A glutamate on one of the target's helices, set beside a patch of hydrophobic side chains, was the most distinctive residue of this site. The target was the integration host factor-like helix-two turn-helix domain-containing protein from Collinsella, possibly just one domain of it, and the binder was a 118-residue nanobody. All structures described here, and every gain or loss in binding, were computed rather than measured.

Target: MSLPFASSTDASTSHTRGAPEMIPNRTTDQRRKSLDKAATVRKERAIIRKDLKIGLMTFEQMLKLADAGCQAAASMRVKQAIGSMPGYGFAKTQQLMRDLHIADGKRVKGLGVRQRAALLEVFGC

Starting nanobody: QVQLVETGGGLVQAGGSLRLSCATSGFISSFYVMGWYRQAPGKERELVASISLLGGTNYADSVKGRFTISRDNAKNTISLEMNSLKPDDTAVYYCNIVLANSREPDNWGQGTQVTVSS

The two are predicted to dock like this:
Amino acid sequence: MSLPFASSTDASTSHTRGAPEMIPNRTTDQRRKSLDKAATVRKERAIIRKDLKIGLMTFEQMLKLADAGCQAAASMRVKQAIGSMPGYGFAKTQQLMRDLHIADGKRVKGLGVRQRAALLEVFGC
Amino acid sequence: QVQLVETGGGLVQAGGSLRLSCATSGFISSFYVMGWYRQAPGKERELVASISLLGGTNYADSVKGRFTISRDNAKNTISLEMNSLKPDDTAVYYCNIVLANSREPDNWGQGTQVTVSS
């Protein structure tokens, strides 16, 4: 499967912008910076999901990114992370979440030691 | 194997500033995330600040507004600017990285000592 590598080049162009409906001031600048930060996290998360899907990144590497403070990885819903793995569509993802007793809204940073070990066993280190 | 060298530590009075630098043997533009960590005597190593592939930053609550992480791809370094230093910031500071597609074990440099006197 010849998919593009997930890299900064794949995420270079599309940005979500908040509409600046107010007269520019310090409050407007603070809101714009928050929206830019959120857009960066969304773009990085998209890169991570793509890299998981094409096999460029392992599930273990994604966990290492989260532990190292990458907010795109740490704040990702576990359901999104599993659903980004090759062969995991909606039904299979939901079944794995049930089998491992992982709450539907849990984020990667919230995974317990047993849940991490179980996921790594499923996906192979 | 990527080599990491931390520099810029020293003794400084409370309220002072320091800039730490981390030189790497690899190209920092290929890293998913790079970060600064610290370990005070008798404590576990903790994440202080990180910078990710597209420049997203994250800071420990204890250093927000005082510390700034940055990278310089031309010099192949990452830096930690530390302002308004407090005695509680006293620790050995380490940089670390997560490489794209790397299967190598985590490696740590020797770190650089920061001592903030009251």
């Amino acid at each position: 499967m010849s998919l593009p590598f997930a890299s900064s080049t794949d995420a270079s162009t599309s940005h979500t912008r908040g509409a600046p409906e107010m007269i520019p001031n310090r409050t407007t600048d603070q809101r714009r910076k928050s929206l830019d930060k959120a857009a960066t996290v969304r773009k990085e998360r998209a890169i991570i999901r793509k890299d998981l899907k094409i096999g460029l990144m392992t599930f273990e590497q994604m966990l290492k990114l989260a532990d190292a403070g990458c907010q795109a990885a740490a704040s990702m819903r576990v359901k999104q992370a599993i659903g980004s793995m090759p062969g995991y569509g909606f039904a299979k993802t939901q079944q794995l979440m049930r089998d491992l007793h992982i709450a539907d809204g849990k984020r990667v940073k919230g995974l317990g030691v047993r849940q991490r070990a179980a996921l790594l066993e499923v996906f192979g280190c | 194997q990527v080599q990491l060298v931390e520099t810029g530590g020293g003794l400084v009075q409370a309220g002072g500033s320091l800039r730490l630098s981390c030189a790497t043997s690899g190209f920092i533009s290929s890293f998913y995330v790079m970060g600064w960590y610290r370990q005070a005597p008798g404590k576990e190593r903790e994440l202080v600040a990180s910078i990710s592939l597209l420049g997203g930053t994250n800071y420990a609550d204890s250093v927000k507004g005082r510390f700034t992480i940055s990278r310089d791809n031309a010099k192949n370094t990452i830096s930690l600017e530390m302002n308004s230093l407090k005695p509680d910031d006293t620790a050995v500071y380490y940089c670390n990285i997560v490489l794209a597609n790397s299967r190598e074990p985590d490696n740590w440099g020797q770190g650089t000592q920061v001592t903030v006197s009251s």

Numbering ran sequentially along each chain, without an antibody scheme. The glutamate, target E44, lay against CDR2, while CDR1 reached target D51, M57 and L65, and CDR3 lay near target L56 and Q61. Each candidate carried substitutions in the parent, meaning the best binder up to that point.

## Candidate 1: S52A/L54I

In CDR2, S52 hydrogen-bonded to target E44. L54 rested against target K43, E44 and I47 and bonded to E44 through its backbone. With S52A/L54I, the binder was predicted to rank far below the parent, and no reliable pose emerged. Alanine lacks the hydroxyl and isoleucine branches closer to the backbone than leucine, so either could have disturbed the fit around E44.

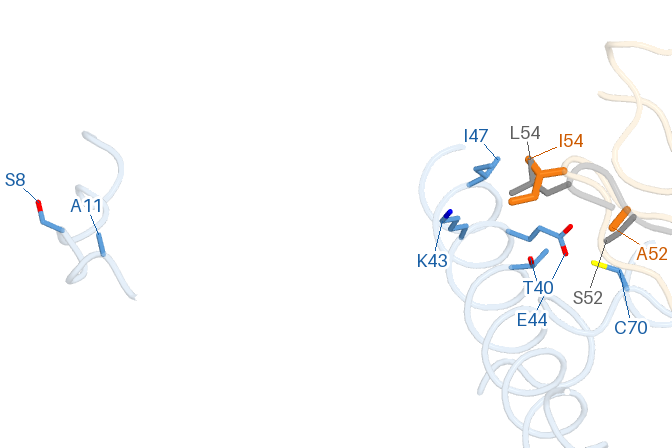
S52A/L54I near target K43, E44 and I47, with old side chains in gray, new ones in orange and target residues in blue. Dashes in these pictures mark polar contacts in a single prediction; the text goes by what most predictions agree on, which may be fewer bonds.

## Candidate 2: V98F/N101I

In CDR3, V98 touched target L65 and N101 touched target L56. From what the model said, V98F/N101I likely diminished binding greatly. F98 met target A68 instead, I101 only grazed L56 and Q61, and the binder's framework L47 lost its contact with A68. The ring may have been too large for the valine's place.

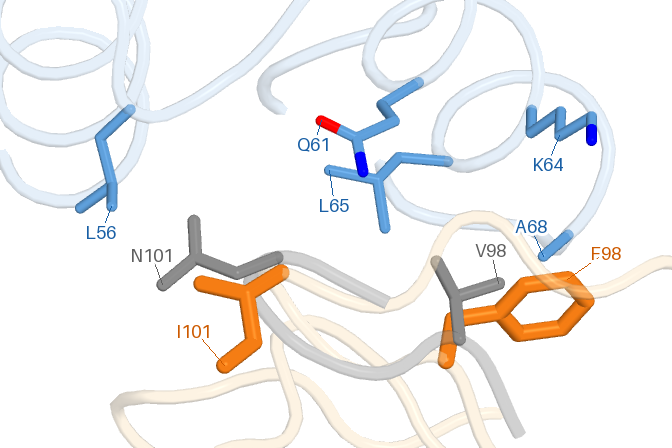
V98F/N101I with target L56, Q61, L65 and A68.

## Candidate 3: N58K/V98I

N58, in CDR2, hydrogen-bonded to target Q71, and V98 sat against target L65. The N58K/V98I complex was predicted to hold together far less tightly than the parent's. Its pose was uncertain, leaving no contacts to explain the drop or apportion it between the substitutions.

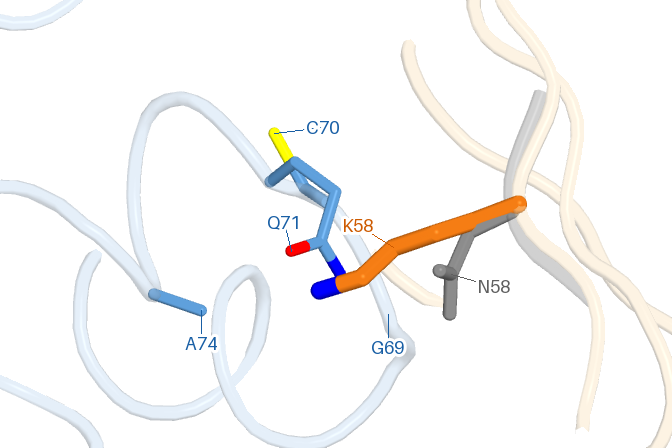
N58K laid onto the parent's pose, near target G69, C70 and Q71.

## Candidate 4: S52R/N58Q

Both original side chains made hydrogen bonds, S52 to target E44 and N58 to target Q71. S52R/N58Q was likely a major setback, and the model could not place the binder with confidence. Arginine can pair with glutamate in principle, but there may have been no room for it where a serine had fitted.

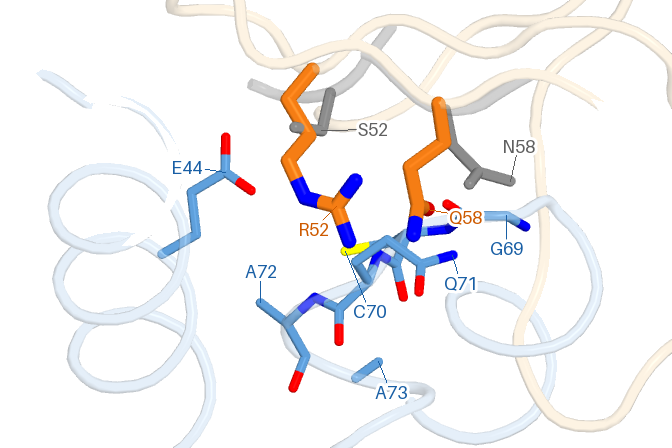
S52R/N58Q laid onto the parent's pose, near target E44, C70 and Q71.

## Candidate 5: S52N/L54E

S52 and L54 both bonded to target E44, and the leucine also covered target K43 and I47. With S52N/L54E, the binder likely ranked far below the parent. No dependable pose was found. A glutamate at 54 would bring negative charge close to E44 and remove hydrophobic cover from I47, both plausible costs.

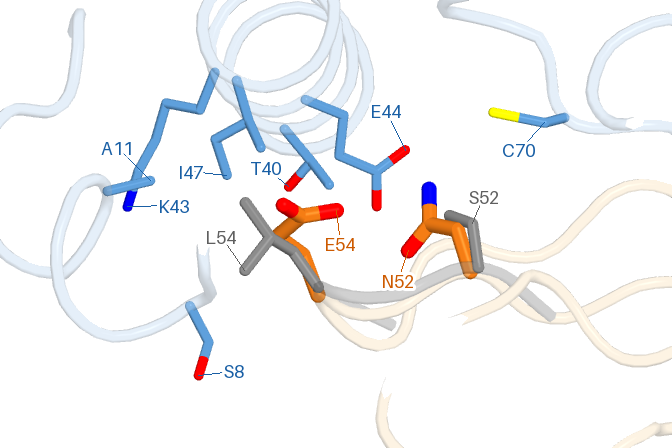
S52N/L54E laid onto the parent's pose, near target K43, E44 and I47.

## Candidate 6: L54H/S102Q

L54 lay along the target's E44 helix, while the backbone of S102, in CDR3, hydrogen-bonded to target Q61. According to the model, L54H/S102Q likely weakened binding sharply, and the binder's position was unresolved. A polar ring may have been a poor match for the leucine's surface, though the larger residue at 102 could also have mattered.

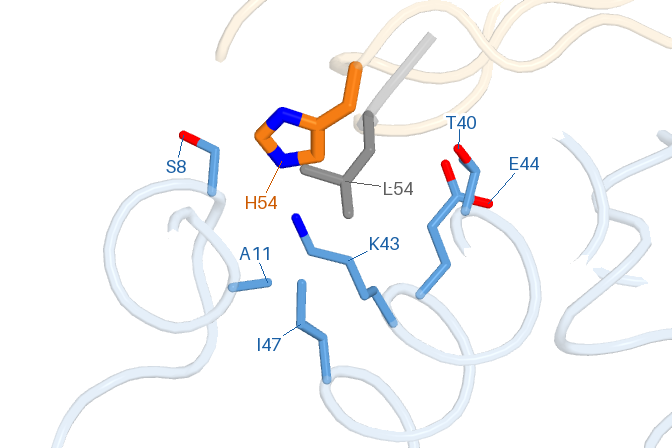
L54H laid onto the parent's pose, near target K43, E44 and I47.

## Candidate 7: N58K/S102L

N58 bonded to target Q71, and the S102 backbone to target Q61. The N58K/S102L variant was expected to bind far less tightly than the parent. It yielded no trustworthy pose. Lysine at 58 had now fared badly with two different partners, which cast suspicion on it without isolating it.

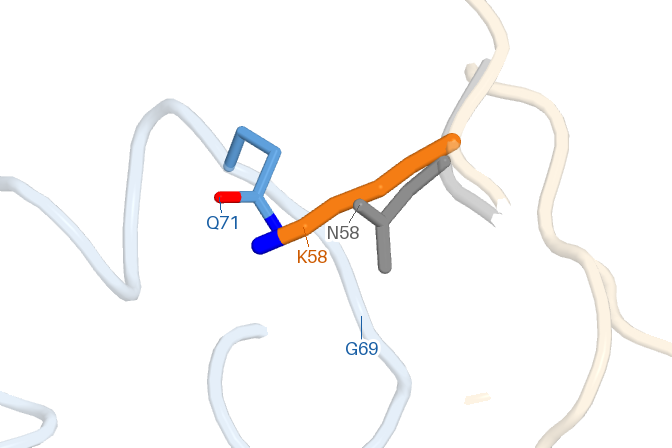
N58K laid onto the parent's pose, beside target G69 and Q71.

## Candidate 8: Y32H/L54G

Y32, in CDR1, hydrogen-bonded to target D51 and leaned on target M57 and L65, while L54 covered K43, E44 and I47. Y32H/L54G was likely a severe setback, with no settled pose. Histidine has a shorter reach than tyrosine and glycine has no side chain, so two patches of contact probably shrank at once.

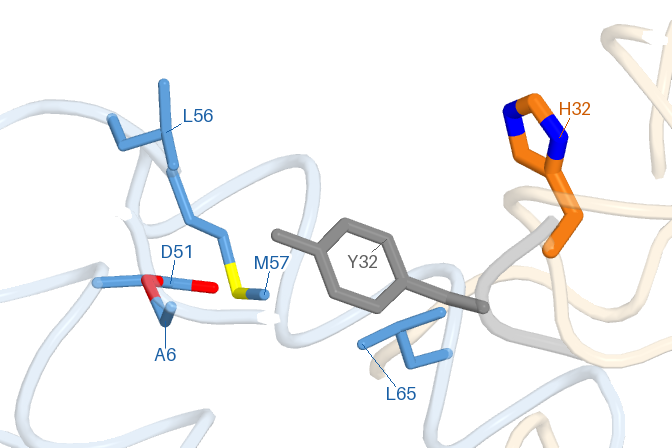
Y32H laid onto the parent's pose, near target D51, M57 and L65.

## Candidate 9: S52K/L53S

S52 bonded to target E44, and its neighbour L53 touched target I47. With S52K/L53S, the binder was predicted to rank well below the parent, and its placement was unreliable. Lysine may have been too long for position 52 despite its complementary charge, and serine offered little to the hydrophobic I47.

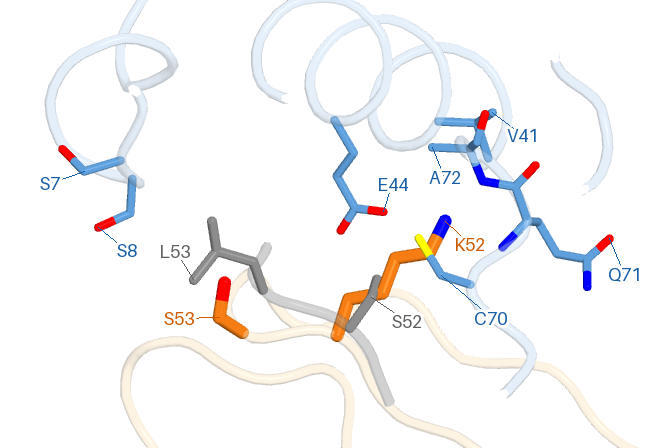
S52K/L53S laid onto the parent's pose, near target E44 and C70.

## Candidate 10: S52T/L99A

S52 bonded to target E44, whereas L99, in CDR3, only brushed target Q61. From what the model said, S52T/L99A likely enhanced binding, and it became the parent. T52 kept the hydrogen bond and added close contact with E44 and C70. The A99 backbone bonded to Q61, and binder A100 reached target L56. Threonine's extra methyl may have filled a gap while the smaller alanine let CDR3 settle closer, but their shares were not separated.

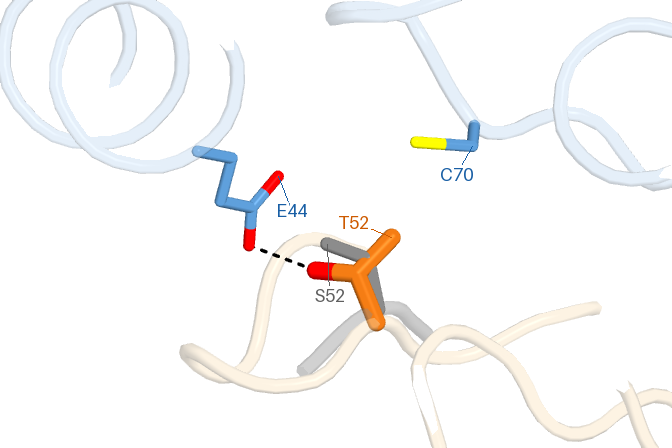
S52T with target E44 and C70.

## Candidate 11: S50K/N58K

In the new parent, S50 of CDR2 hydrogen-bonded to the backbone of target A68, and N58 touched target G69. The S50K/N58K complex was predicted to be far weaker than the parent's, with no credible pose. Two long, charged side chains may have crowded a spot where the binder closely approached the target backbone.

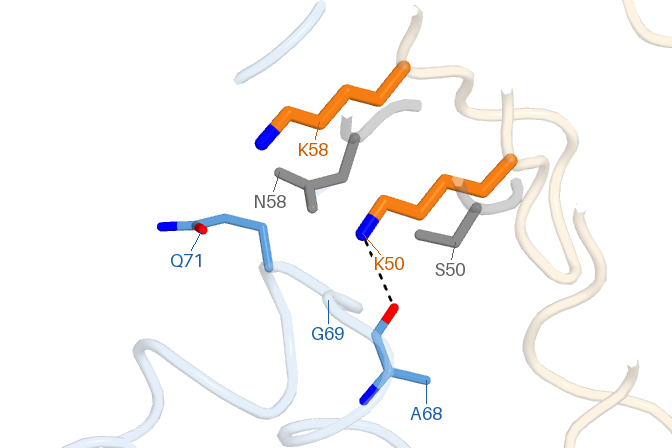
S50K/N58K near target A68, G69 and Q71.

## Candidate 12: T52H/S102N

T52 bonded to target E44 and touched C70, while the S102 backbone bonded to target Q61. T52H/S102N was likely a large step back. The model did not settle on a pose. Histidine may have been too broad for the space between E44 and C70, and asparagine also added bulk at 102.

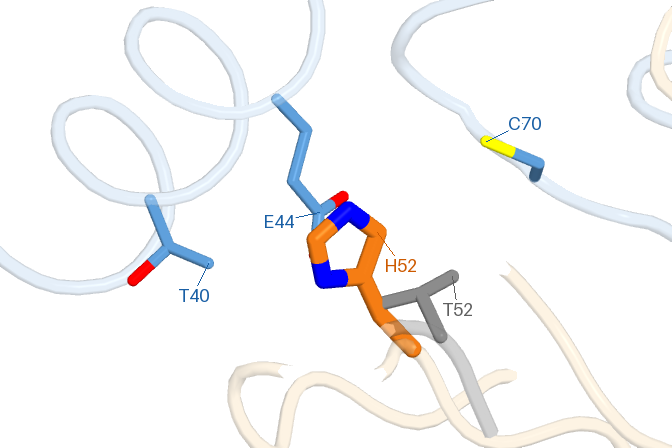
T52H laid onto the parent's pose, near target T40, E44 and C70.

## Candidate 13: G56D/S102A

G56, in CDR2, scarcely reached target E44, and S102 made its backbone bond to target Q61. With G56D/S102A, the binder likely ranked above the parent, and it took over that role. D56 formed a salt bridge with target K37, although it also sat near the like-charged E44. A102 only grazed Q61, and binder N58 lost its contact with G69. The salt bridge may have outweighed these costs, or the small alanine may have suited CDR3.

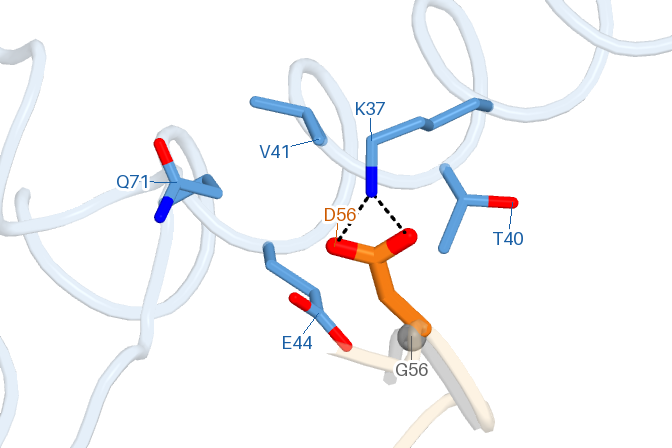
G56D with target K37, T40 and E44.

## Candidate 14: T52I/N58Y

T52 bonded to target E44 and touched C70, while N58 now made only glancing contact with target G69 and Q71. In the model, T52I/N58Y likely enhanced binding, and it was carried forward. I52 lay against C70 without the hydrogen bond, and Y58 lay against G69. Binder L53 gained contact with E44 and I47, and D56 exchanged its K37 salt bridge for contact with target T40. Better packing across CDR2 apparently made up for two lost polar interactions.

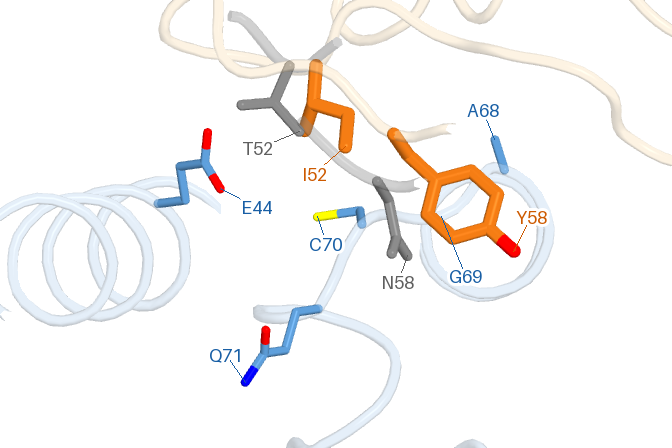
T52I/N58Y with target E44, G69, C70 and Q71.

## Candidate 15: V33A/L54F

V33, in CDR1, touched target L65. L54 spanned target T40, K43, E44 and I47 and kept its backbone bond to E44. The V33A/L54F variant was computed to bind far less tightly than the parent. A33 hardly reached L65 or A68, and F54 retained only E44 and I47, without the bond. Binder L53, D56 and V98 also lost contacts, suggesting that the smaller alanine, the larger ring or both had shifted the interface.

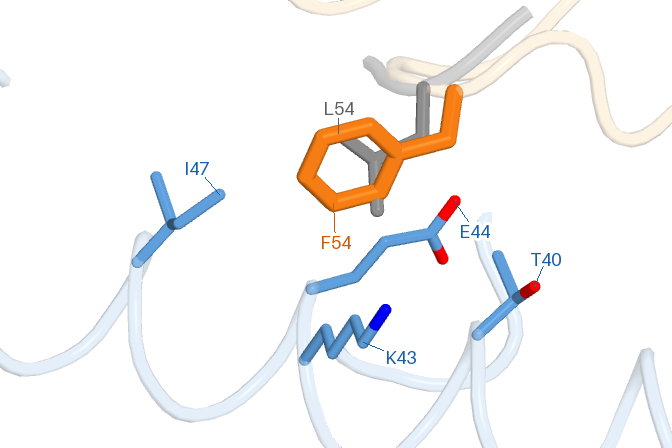
L54F with target T40, K43, E44 and I47.

## Candidate 16: V98E/D106A

In CDR3, V98 nestled among target Q61, K64 and L65, and D106 formed a salt bridge with K64. V98E/D106A was likely a major setback, and no convincing pose emerged. Moving the acid to 98 probably put a charge against hydrophobic L65 while giving up the established pairing with K64.

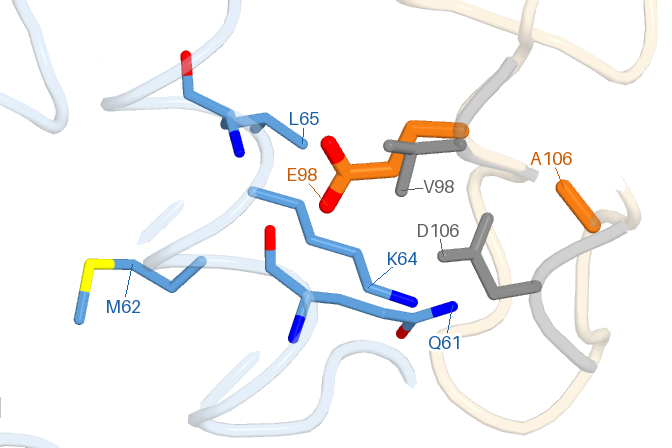
V98E/D106A laid onto the parent's pose, near target Q61, K64 and L65.

## Candidate 17: Y32F/S50G

Y32 bonded to target D51 and touched M57 and L65, while S50 bonded to the backbone of target A68. With Y32F/S50G, the binder was predicted to rank far below the parent, and its pose was uncertain. Each substitution removed a hydroxyl, so one or both of those hydrogen bonds probably mattered.

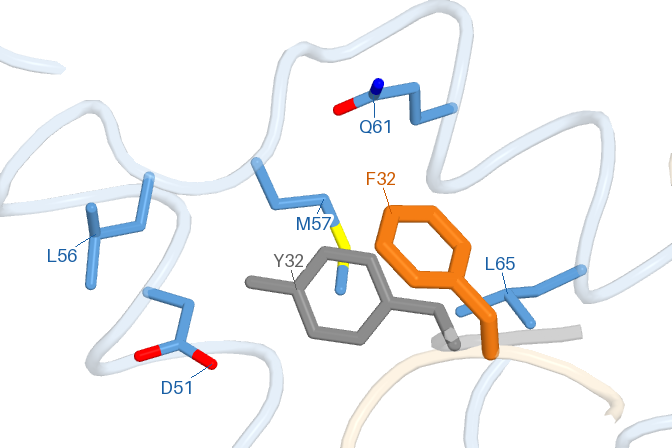
Y32F near target D51, M57 and L65.

## Candidate 18: L53R/D106L

L53 contacted target E44, I47 and L65, and D106 paired with target K64. From what the model said, L53R/D106L likely diminished binding greatly. R53 formed a salt bridge with E44 and D56 regained its bridge to K37, but L106 made no lasting contact, and Y32 and V98 each lost some packing. The new charge pairs apparently could not replace the leucine's hydrophobic contacts and the K64 bridge.

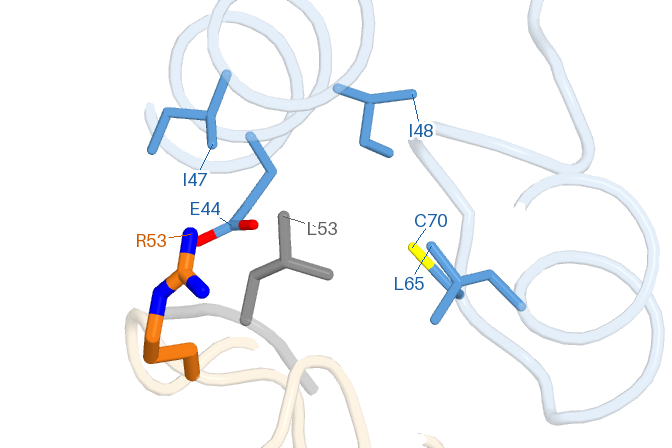
L53R with target E44, I47 and L65.

## The resulting design

Candidate 14 was the best overall, carrying S52I/G56D/N58Y/L99A/S102A relative to the start. It was predicted to bind far better than the starting nanobody, with a confidently modelled interface.

Final nanobody: QVQLVETGGGLVQAGGSLRLSCATSGFISSFYVMGWYRQAPGKERELVASIILLGDTYYADSVKGRFTISRDNAKNTISLEMNSLKPDDTAVYYCNIVAANAREPDNWGQGTQVTVSS

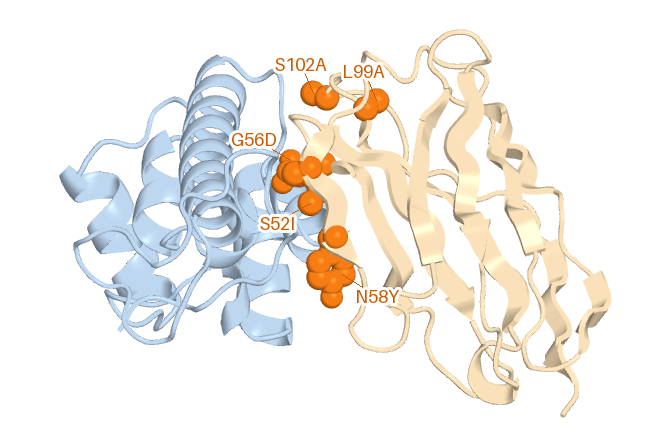
The whole final complex, with the target in pale blue, the binder in pale orange and the side chains that differ from the start as orange spheres.

Because substitutions always came in pairs, the preferences at single positions remained inferences. The predictions favored closely fitted hydrophobic side chains at the centre: binder L53 and L54 over target E44 and I47, and V33 and V98 against target L65. Every candidate that replaced one of these fared much worse. Position 52 did best with the beta-branched threonine or isoleucine beside target C70, and did not require a hydrogen bond to E44.

Around that centre, the favored design kept the Y32 hydroxyl for target D51, the S50 hydroxyl for the A68 backbone, and the D106 carboxylate for K64. It had tyrosine at 58 against target G69 and aspartate at 56 beside T40. Small residues suited 99 and 102, where the final CDR3 backbone bonded to target Q61 through A99 and N101 and to target L56 through A102.

The predictions disfavored candidates with long basic side chains at 50, 52, 53 or 58, acids at 54 or 98, larger rings in place of L54 or V98, or added bulk at 102. Even beside the target's glutamate, they favored a close fit over an opposite charge.